# A Nanobody Against a Bacillota Nucleotidyltransferase Domain

Target, a polymerase beta nucleotidyltransferase domain-containing protein: MNTLTKSNKMIVKQIRERMELFESFEQVYLFGSVLNFSTTYNDIDILIIYKEYSSEIGEQFKIIAEELGKVCGSFIDLTALSVEEEKDVVFLKKLKSHYLQMK

Starting nanobody: EVQLQESGGGLVQAGGSLRLSCAASGSISDYKGMGWYRQAPGKQREVVAVIIMGDGINYVDSVKGRFTISRDNAKNTVYLQMNSLKPEDTAVYYCNVSRYFSRAFGEWGKGTLVTVSS

Predicted complex (target, then binder):
């Protein structure tokens, strides 16, 4: 039931091969329809948790969306929260374990 | 938080053009994300185009070269120029703006219907 399709397994592999893109961030999660073995998807949902915002972090968000979009052939739907913002909105808890931690 | 009002939808023949507008009730200049999404009957809502902080613009492959997202901060408005429309583009189009890089915490408009006939 939770087995990824061949296409979705390739997406996960492609992201794992480029984790240096996320070096500056505290945590990285994959979530959404790309994790569902029985559905097609139009985008790839990634959650990033960063410590403090800076212009360098903002530029890295743009780089990630562009580079992974090219590699994966899909739109990268990036959700980025600071550690403090995550404490406030509890995004991970709302996902109810339907995510894959990448970092 | 701002309220969003989409306009510009309608019926158009294939090959035609439409320009969608999303007017915000207040300033959106510090918002980290802005985008257009669409939902066709019986399908999930999908991303169409987004503006990412730092002037990054991204499109779903099916609309690249045909659609252009832009914004006018002075008018607190986000636009979607839609050219070379196809029947497959028929959907309700929704605007979203967010103070975070997250759709979950963004403000959504009510949508505007675009129907592209053969």
């Amino acid at each position: 039931m939770n087995t990824l399709t061949k296409s979705n397994k390739m997406i996960v592999k492609q992201i794992r091969e480029r984790m240096e893109l996320f070096e500056s961030f505290e945590q990285v999660y994959l979530f959404g329809s790309v994790l569902n073995f029985s559905t097609t998807y139009n985008d790839i949902d990634i959650l990033i948790i960063y410590k403090e915002y800076s212009s360098e972090i903002g530029e890295q968000f743009k780089i990630i969306a562009e580079e992974l979009g090219k590699v994966c052939g899909s739109f990268i739907d990036l959700t980025a929260l600071s550690v403090e913002e995550e404490k406030d909105v509890v995004f991970l808890k709302k996902l109810k374990s339907h995510y894959l931690q990448m970092k | 938080e701002v309220q969003l009002q989409e306009s510009g939808g309608g019926l158009v023949q294939a090959g035609g053009s439409l320009r969608l507008s999303c007017a915000a009730s207040g300033s959106i200049s510090d918002y980290k994300g802005m985008g257009w999404y669409r939902q066709a009957p019986g399908k999930q809502r999908e991303v169409v185009a987004v503006i990412i902080m730092g002037d990054g613009i991204n499109y779903v492959d099916s609309v690249k070269g045909r659609f252009t997202i832009s914004r006018d901060n002075a008018k607190n408005t986000v636009y979607l120029q839609m050219n070379s429309l196809k029947p497959e583009d028929t959907a309700v189009y929704y605007c979203n703006v967010s103070r975070y890089f997250s759709r979950a915490f963004g403000e959504w408009g009510k949508g505007t219907l675009v129907t592209v006939s053969s």

The site centered on a target strand running from Ile76 to Leu81, flanked by helical residues Phe61, Glu85, Val89 and Phe91 and loop residues Tyr53 and Phe75. The nanobody's CDR3 lay along this strand from Tyr100 to Phe105, with its Arg103 forming salt bridges to target Asp43, Asp45 and Asp77.

All structures and binding effects described here were computed, not measured. Numbering is sequential along each chain, not an antibody scheme. Each candidate was made from, and compared with, the best design so far, called the incumbent.

## The loops near target Tyr53 and Phe61

The first candidate, carrying Met53Glu and Ile57Thr in CDR2, was predicted to be a stronger binder than the starting design. Met53 had rested against target Tyr53, whereas the glutamate found no steady partner, and binder position 57 had none before or after. Binder Ala104 also lost contact with target Phe91. These contacts did not explain the gain, and neither replacement could be credited alone. Both were carried forward.

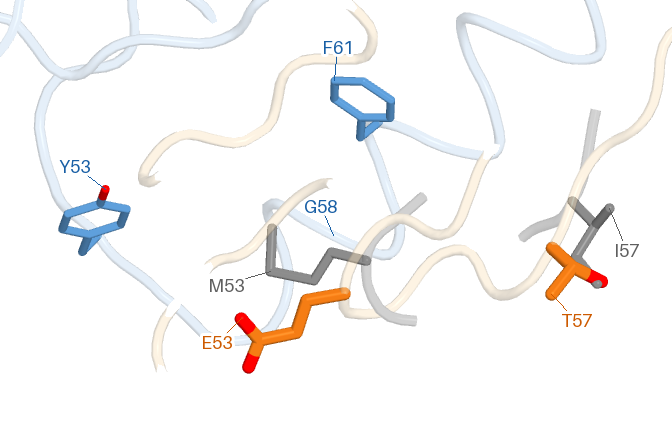
Met53Glu and Ile57Thr near target Tyr53, Gly58 and Phe61, with old side chains gray, new ones orange and target residues blue. In every panel, a dashed line is a polar contact in that particular model; the text follows the consensus of the predictions, so the two can differ.

Modeled next was Lys32His in CDR1, which appeared to impair binding. The lysine had no stable contact with the target, yet with histidine the nanobody could not be placed reliably. No lost interaction accounted for this, and lysine stayed.

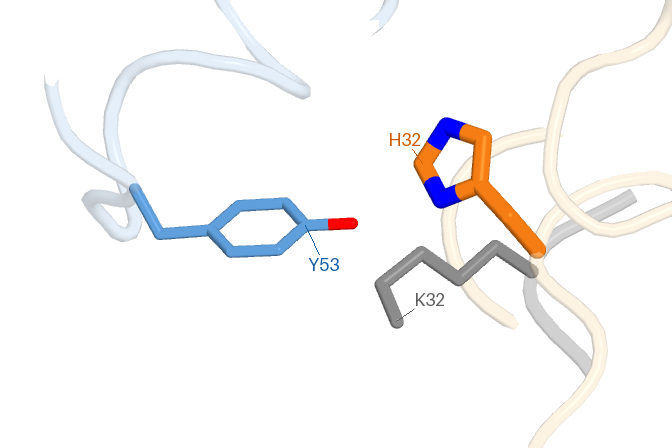
Lys32His, laid onto the incumbent's pose, near target Tyr53.

Against the incumbent, Phe101Arg in CDR3 was predicted to be far weaker. Phe101 had packed against target Tyr53 and Phe61 while its backbone hydrogen-bonded to that of Ala80. The arginine variant had no dependable binding geometry, plausibly because a charged group was poorly suited to these aromatic surroundings.

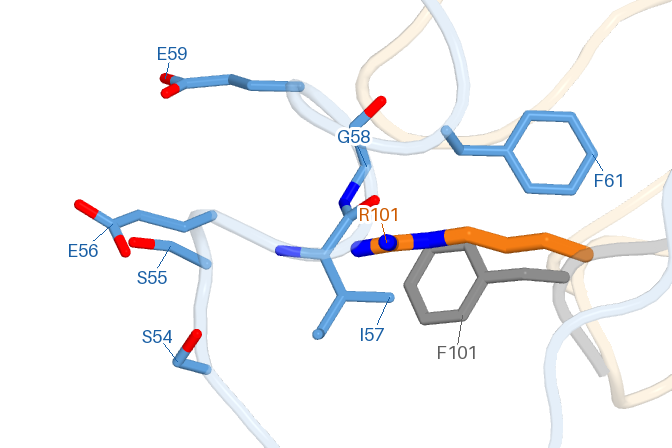
Phe101Arg, laid onto the incumbent's pose, beside target residues Ser54 to Glu59 and Phe61.

Modeling suggested that Lys32Tyr greatly loosened binding. An aromatic ring in place of the flexible, charged lysine again left the complex unresolved. Since the lysine had no steady target partner to lose, the cause remained uncertain.

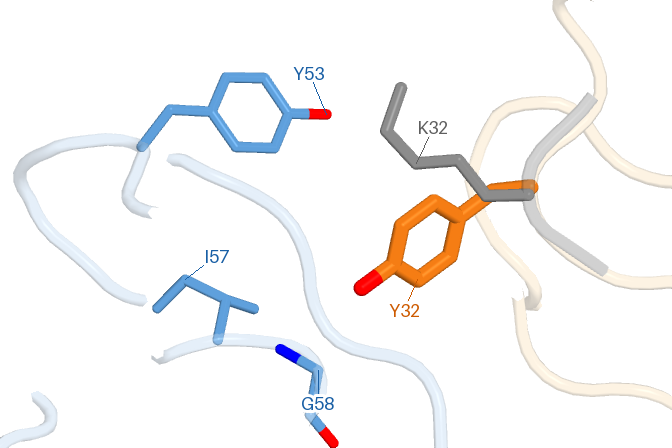
Lys32Tyr, laid onto the incumbent's pose, near target Tyr53, Ile57 and Gly58.

Predicted binding after Phe101Leu was better than the incumbent's. Leucine gave up the contact with target Tyr53, but kept Phe61, packed against Ala80 and preserved the backbone hydrogen bond to it. Elsewhere, binder Arg103 stopped packing against target Asp77. The position seemed to need hydrophobicity rather than a ring, and the smaller side chain may have fitted more comfortably. Leu101 was retained.

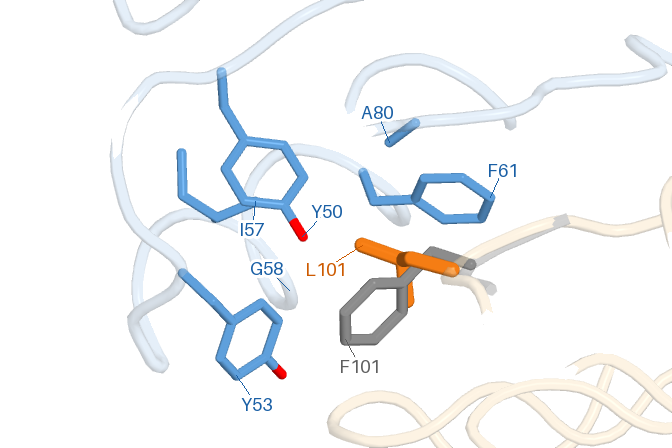
Phe101Leu among target Tyr50, Tyr53, Ile57, Gly58, Phe61 and Ala80.

## CDR3 along the target strand

The Ser102Asp candidate was computed to be a much weaker binder. Ser102 had sat against target Thr79 and hydrogen-bonded to it; with aspartate, no convincing complex emerged. A carboxylate is larger than a hydroxyl and costly to strip of water, and nearby target Asp77 may also have repelled it.

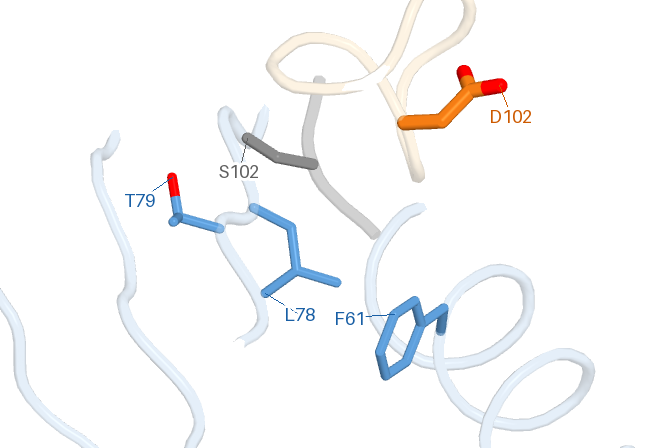
Ser102Asp near target Phe61, Leu78 and Thr79.

When Ser102Thr was modeled, it appeared to impair binding. Threonine kept both the hydrogen bond and the packing with target Thr79, so the contacts offered no explanation. Its extra methyl group may have crowded a close-fitting position, and serine remained.

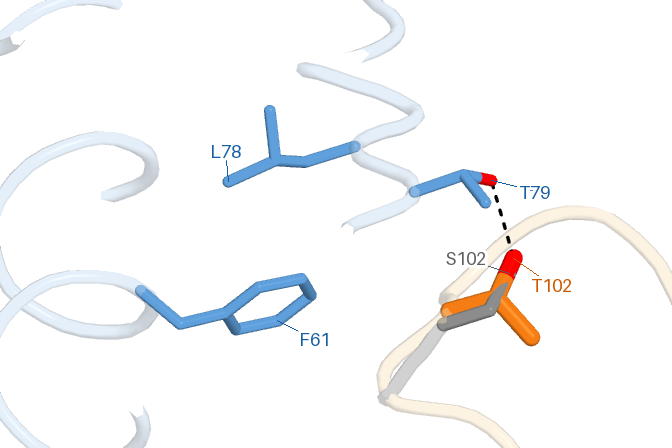
Ser102Thr near target Phe61, Leu78 and Thr79.

Relative to the incumbent, Ala104Val was weaker in the prediction. Alanine had only grazed target Asp77, whereas valine packed against Phe91 and the nanobody shifted. Binder Glu53 met target Tyr53 and Arg103 formed a salt bridge with Asp77, but Arg103 left Phe61 and Phe75, and binder Asp55 left Lys62. The branched side chain apparently gained its contact at the expense of the wider fit.

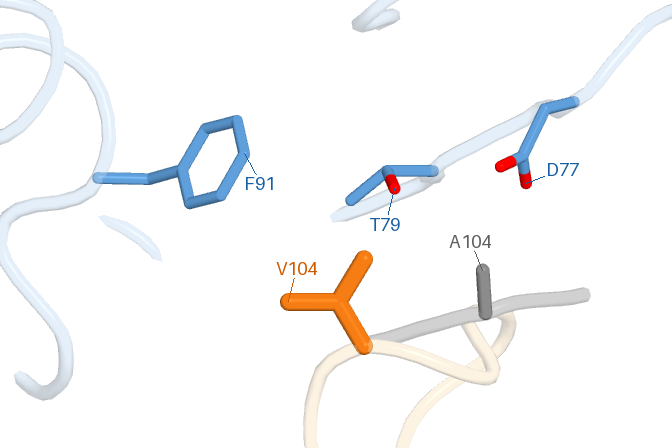
Ala104Val near target Asp77, Thr79 and Phe91.

The models suggested that Tyr100Glu and Ser102Met together loosened binding severely. Tyr100 had covered target Leu81, Glu85 and Val89, and Ser102 had bonded to Thr79; the double variant lacked a trustworthy pose. Glutamate could have been repelled by Glu85, and methionine brought bulk without a hydroxyl, but their effects could not be separated. Neither was kept.

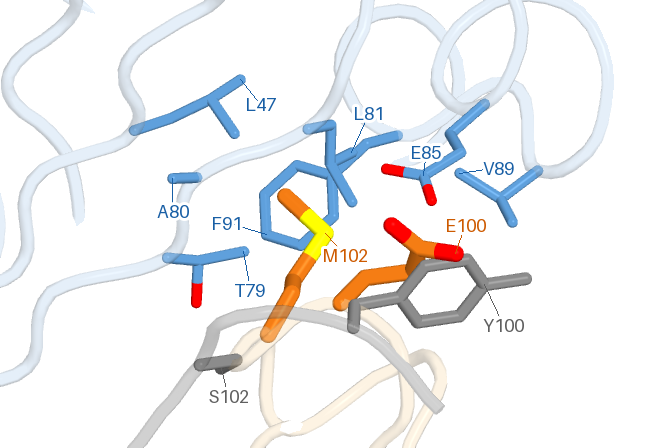
Tyr100Glu and Ser102Met, laid onto the incumbent's pose, near target Leu47, Thr79, Ala80, Leu81, Glu85, Val89 and Phe91.

## CDR1 and the flanks of the strand

After Lys32Val, expected binding was far worse than the incumbent's. In this incumbent Lys32 did rest against target Tyr53, and the short, branched valine yielded no reliable complex. Taken with histidine and tyrosine, this suggested that lysine's reach, flexibility or charge mattered, though it did not reveal which.

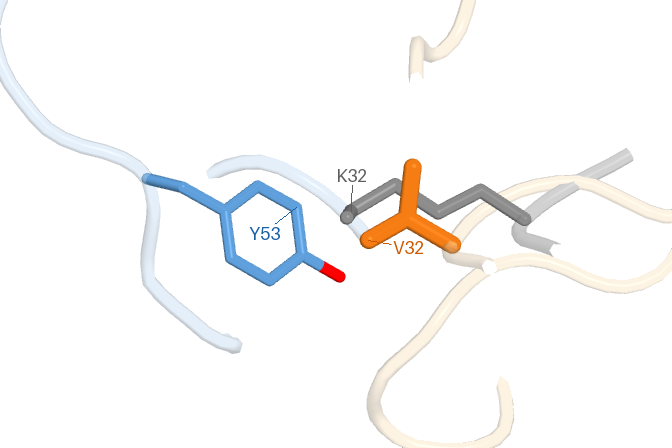
Lys32Val near target Tyr53.

The Ala104Ser candidate was predicted to be a stronger binder. Where alanine had scarcely reached target Asp77, the serine hydroxyl hydrogen-bonded to it. Binder Glu53 also gained contact with target Tyr53, while Asp55 lost Lys62. A small donor probably suited the carboxylate without adding valine's bulk, and this design became the incumbent.

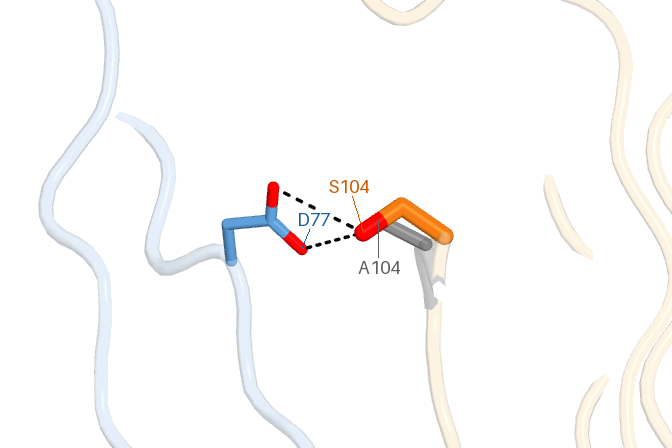
Ala104Ser beside target Asp77.

Phe105Met, once modeled, appeared to impair binding. The phenylalanine ring had spanned target Thr79, Val89 and Phe91. Methionine held Val89 and Phe91 but not Thr79, and binder Glu53 parted from target Tyr53. A broad, rigid ring seemed to cover this patch better than a flexible chain, so Phe105 stayed.

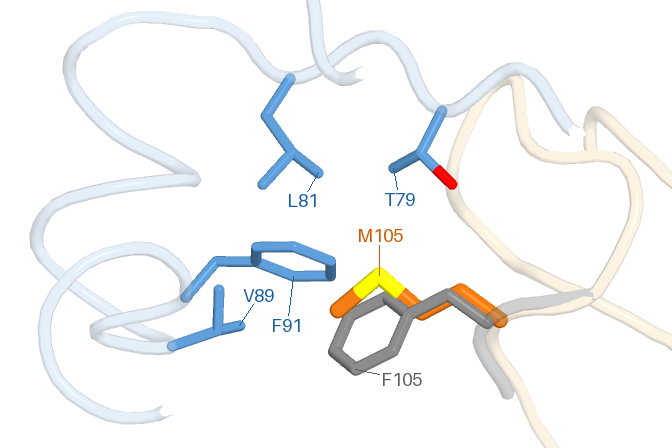
Phe105Met near target Thr79, Leu81, Val89 and Phe91.

Set against the incumbent, Leu101Lys was computed to be far weaker. Leucine had nestled against target Phe61 and Ala80, with a backbone bond to the latter, whereas lysine left the binding mode uncertain. As with arginine, the likely difficulty was a positive charge in a hydrophobic spot.

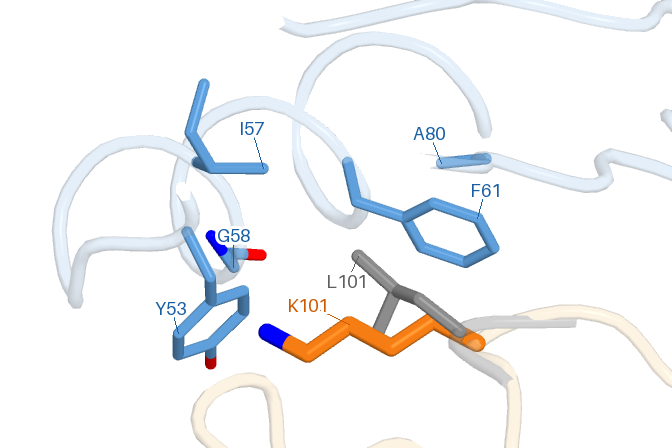
Leu101Lys, laid onto the incumbent's pose, near target Tyr53, Ile57, Gly58, Phe61 and Ala80.

The modeled complex suggested that Ser104Asn loosened binding. Asparagine still touched target Asp77, but the hydrogen bond made by serine was gone. Polarity alone appeared insufficient, as the longer amide presumably could not present its donor at the right geometry. Serine was kept.

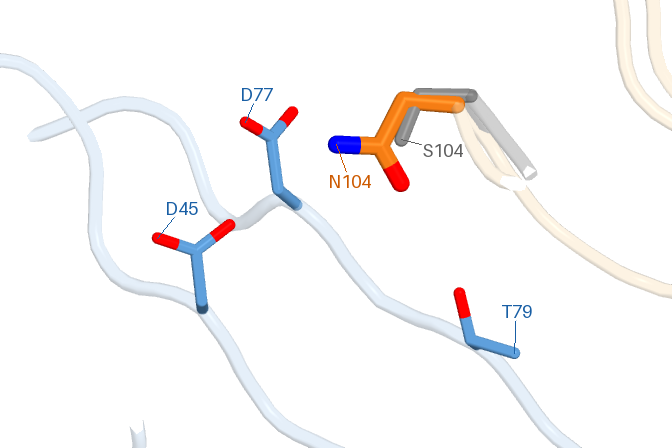
Ser104Asn near target Asp45, Asp77 and Thr79.

## The helix bearing target Phe61 and Lys62

With Gly56Ser in CDR2, predicted binding was better than the incumbent's. Glycine had made no lasting contact, while serine packed against target Lys62. Binder Ile52 also reached Lys62 and Leu101 reached target Ile57, although Glu53 lost Tyr53. The small side chain may have steadied the loop against the helix, and it was carried forward.

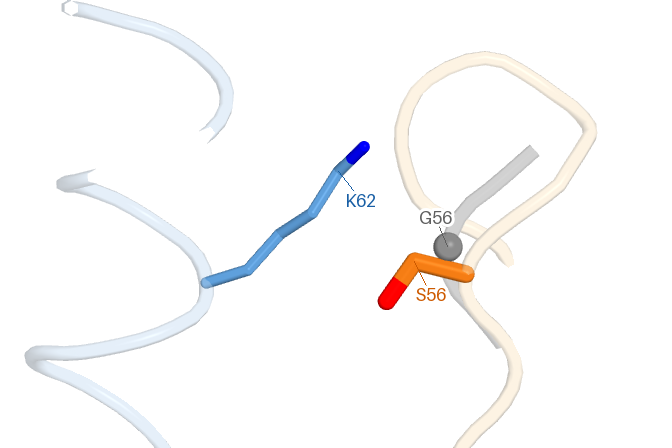
Gly56Ser beside target Lys62.

The Arg103Phe candidate, in CDR3, was predicted to be a stronger binder. In the incumbent, Arg103 no longer formed its original salt bridges; it lay against target Phe61 and Phe75 and hydrogen-bonded to the backbones of Ile76 and Leu78. Phenylalanine lost the Ile76 bond but kept the backbone pairing with Leu78, and packed against Phe61, Ala65, Phe75, Asp77 and Leu78. This largely hydrophobic cleft between helix and strand seemed to suit a ring better than a charged chain. The replacement was retained.

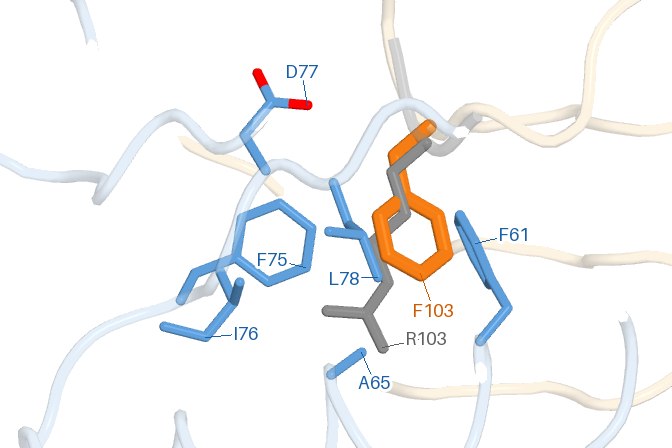
Arg103Phe among target Phe61, Ala65, Phe75, Ile76, Asp77 and Leu78.

## The complete interface

The best design overall combined Met53Glu, Gly56Ser, Ile57Thr, Phe101Leu, Arg103Phe and Ala104Ser. It was predicted to bind far better than the starting nanobody, with a confidently modeled interface.

Final nanobody: EVQLQESGGGLVQAGGSLRLSCAASGSISDYKGMGWYRQAPGKQREVVAVIIEGDSTNYVDSVKGRFTISRDNAKNTVYLQMNSLKPEDTAVYYCNVSRYLSFSFGEWGKGTLVTVSS

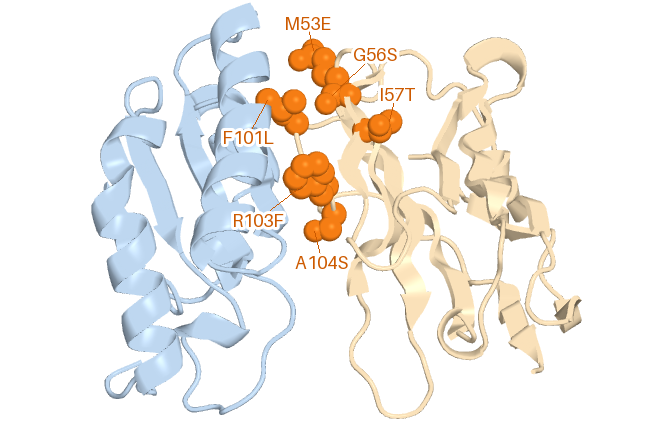
The final complex, with the target pale blue, the binder pale orange and side chains that differ from the start as orange spheres.

Around the edges of this complex, binder Ile52 packed against target Phe61 and Lys62, Ser56 touched Lys62, and Glu53 hydrogen-bonded to Tyr53 and, through its backbone, to Lys62. In the framework, Gln44 bonded to target Asn42 and Val47 rested on Phe75.

At the center, the predictions favored a CDR3 paired backbone to backbone with target Leu78 and Ala80. Its hydrophobic anchors were leucine at 101 against Phe61 and Ala80, phenylalanine at 103 between Phe61 and Phe75, and phenylalanine at 105 over Val89 and Phe91. Tyr100 covered Leu81, Glu85 and Val89, but was never replaced alone. Between the anchors, the models preferred small hydroxyls, with serine at 102 for target Thr79 and at 104 for Asp77. Outside CDR3 they favored serine over glycine at 56 and keeping lysine at 32. They disfavored positive charge at 101, acid or branching at 102, side chains larger than serine at 104, and methionine in place of the ring at 105.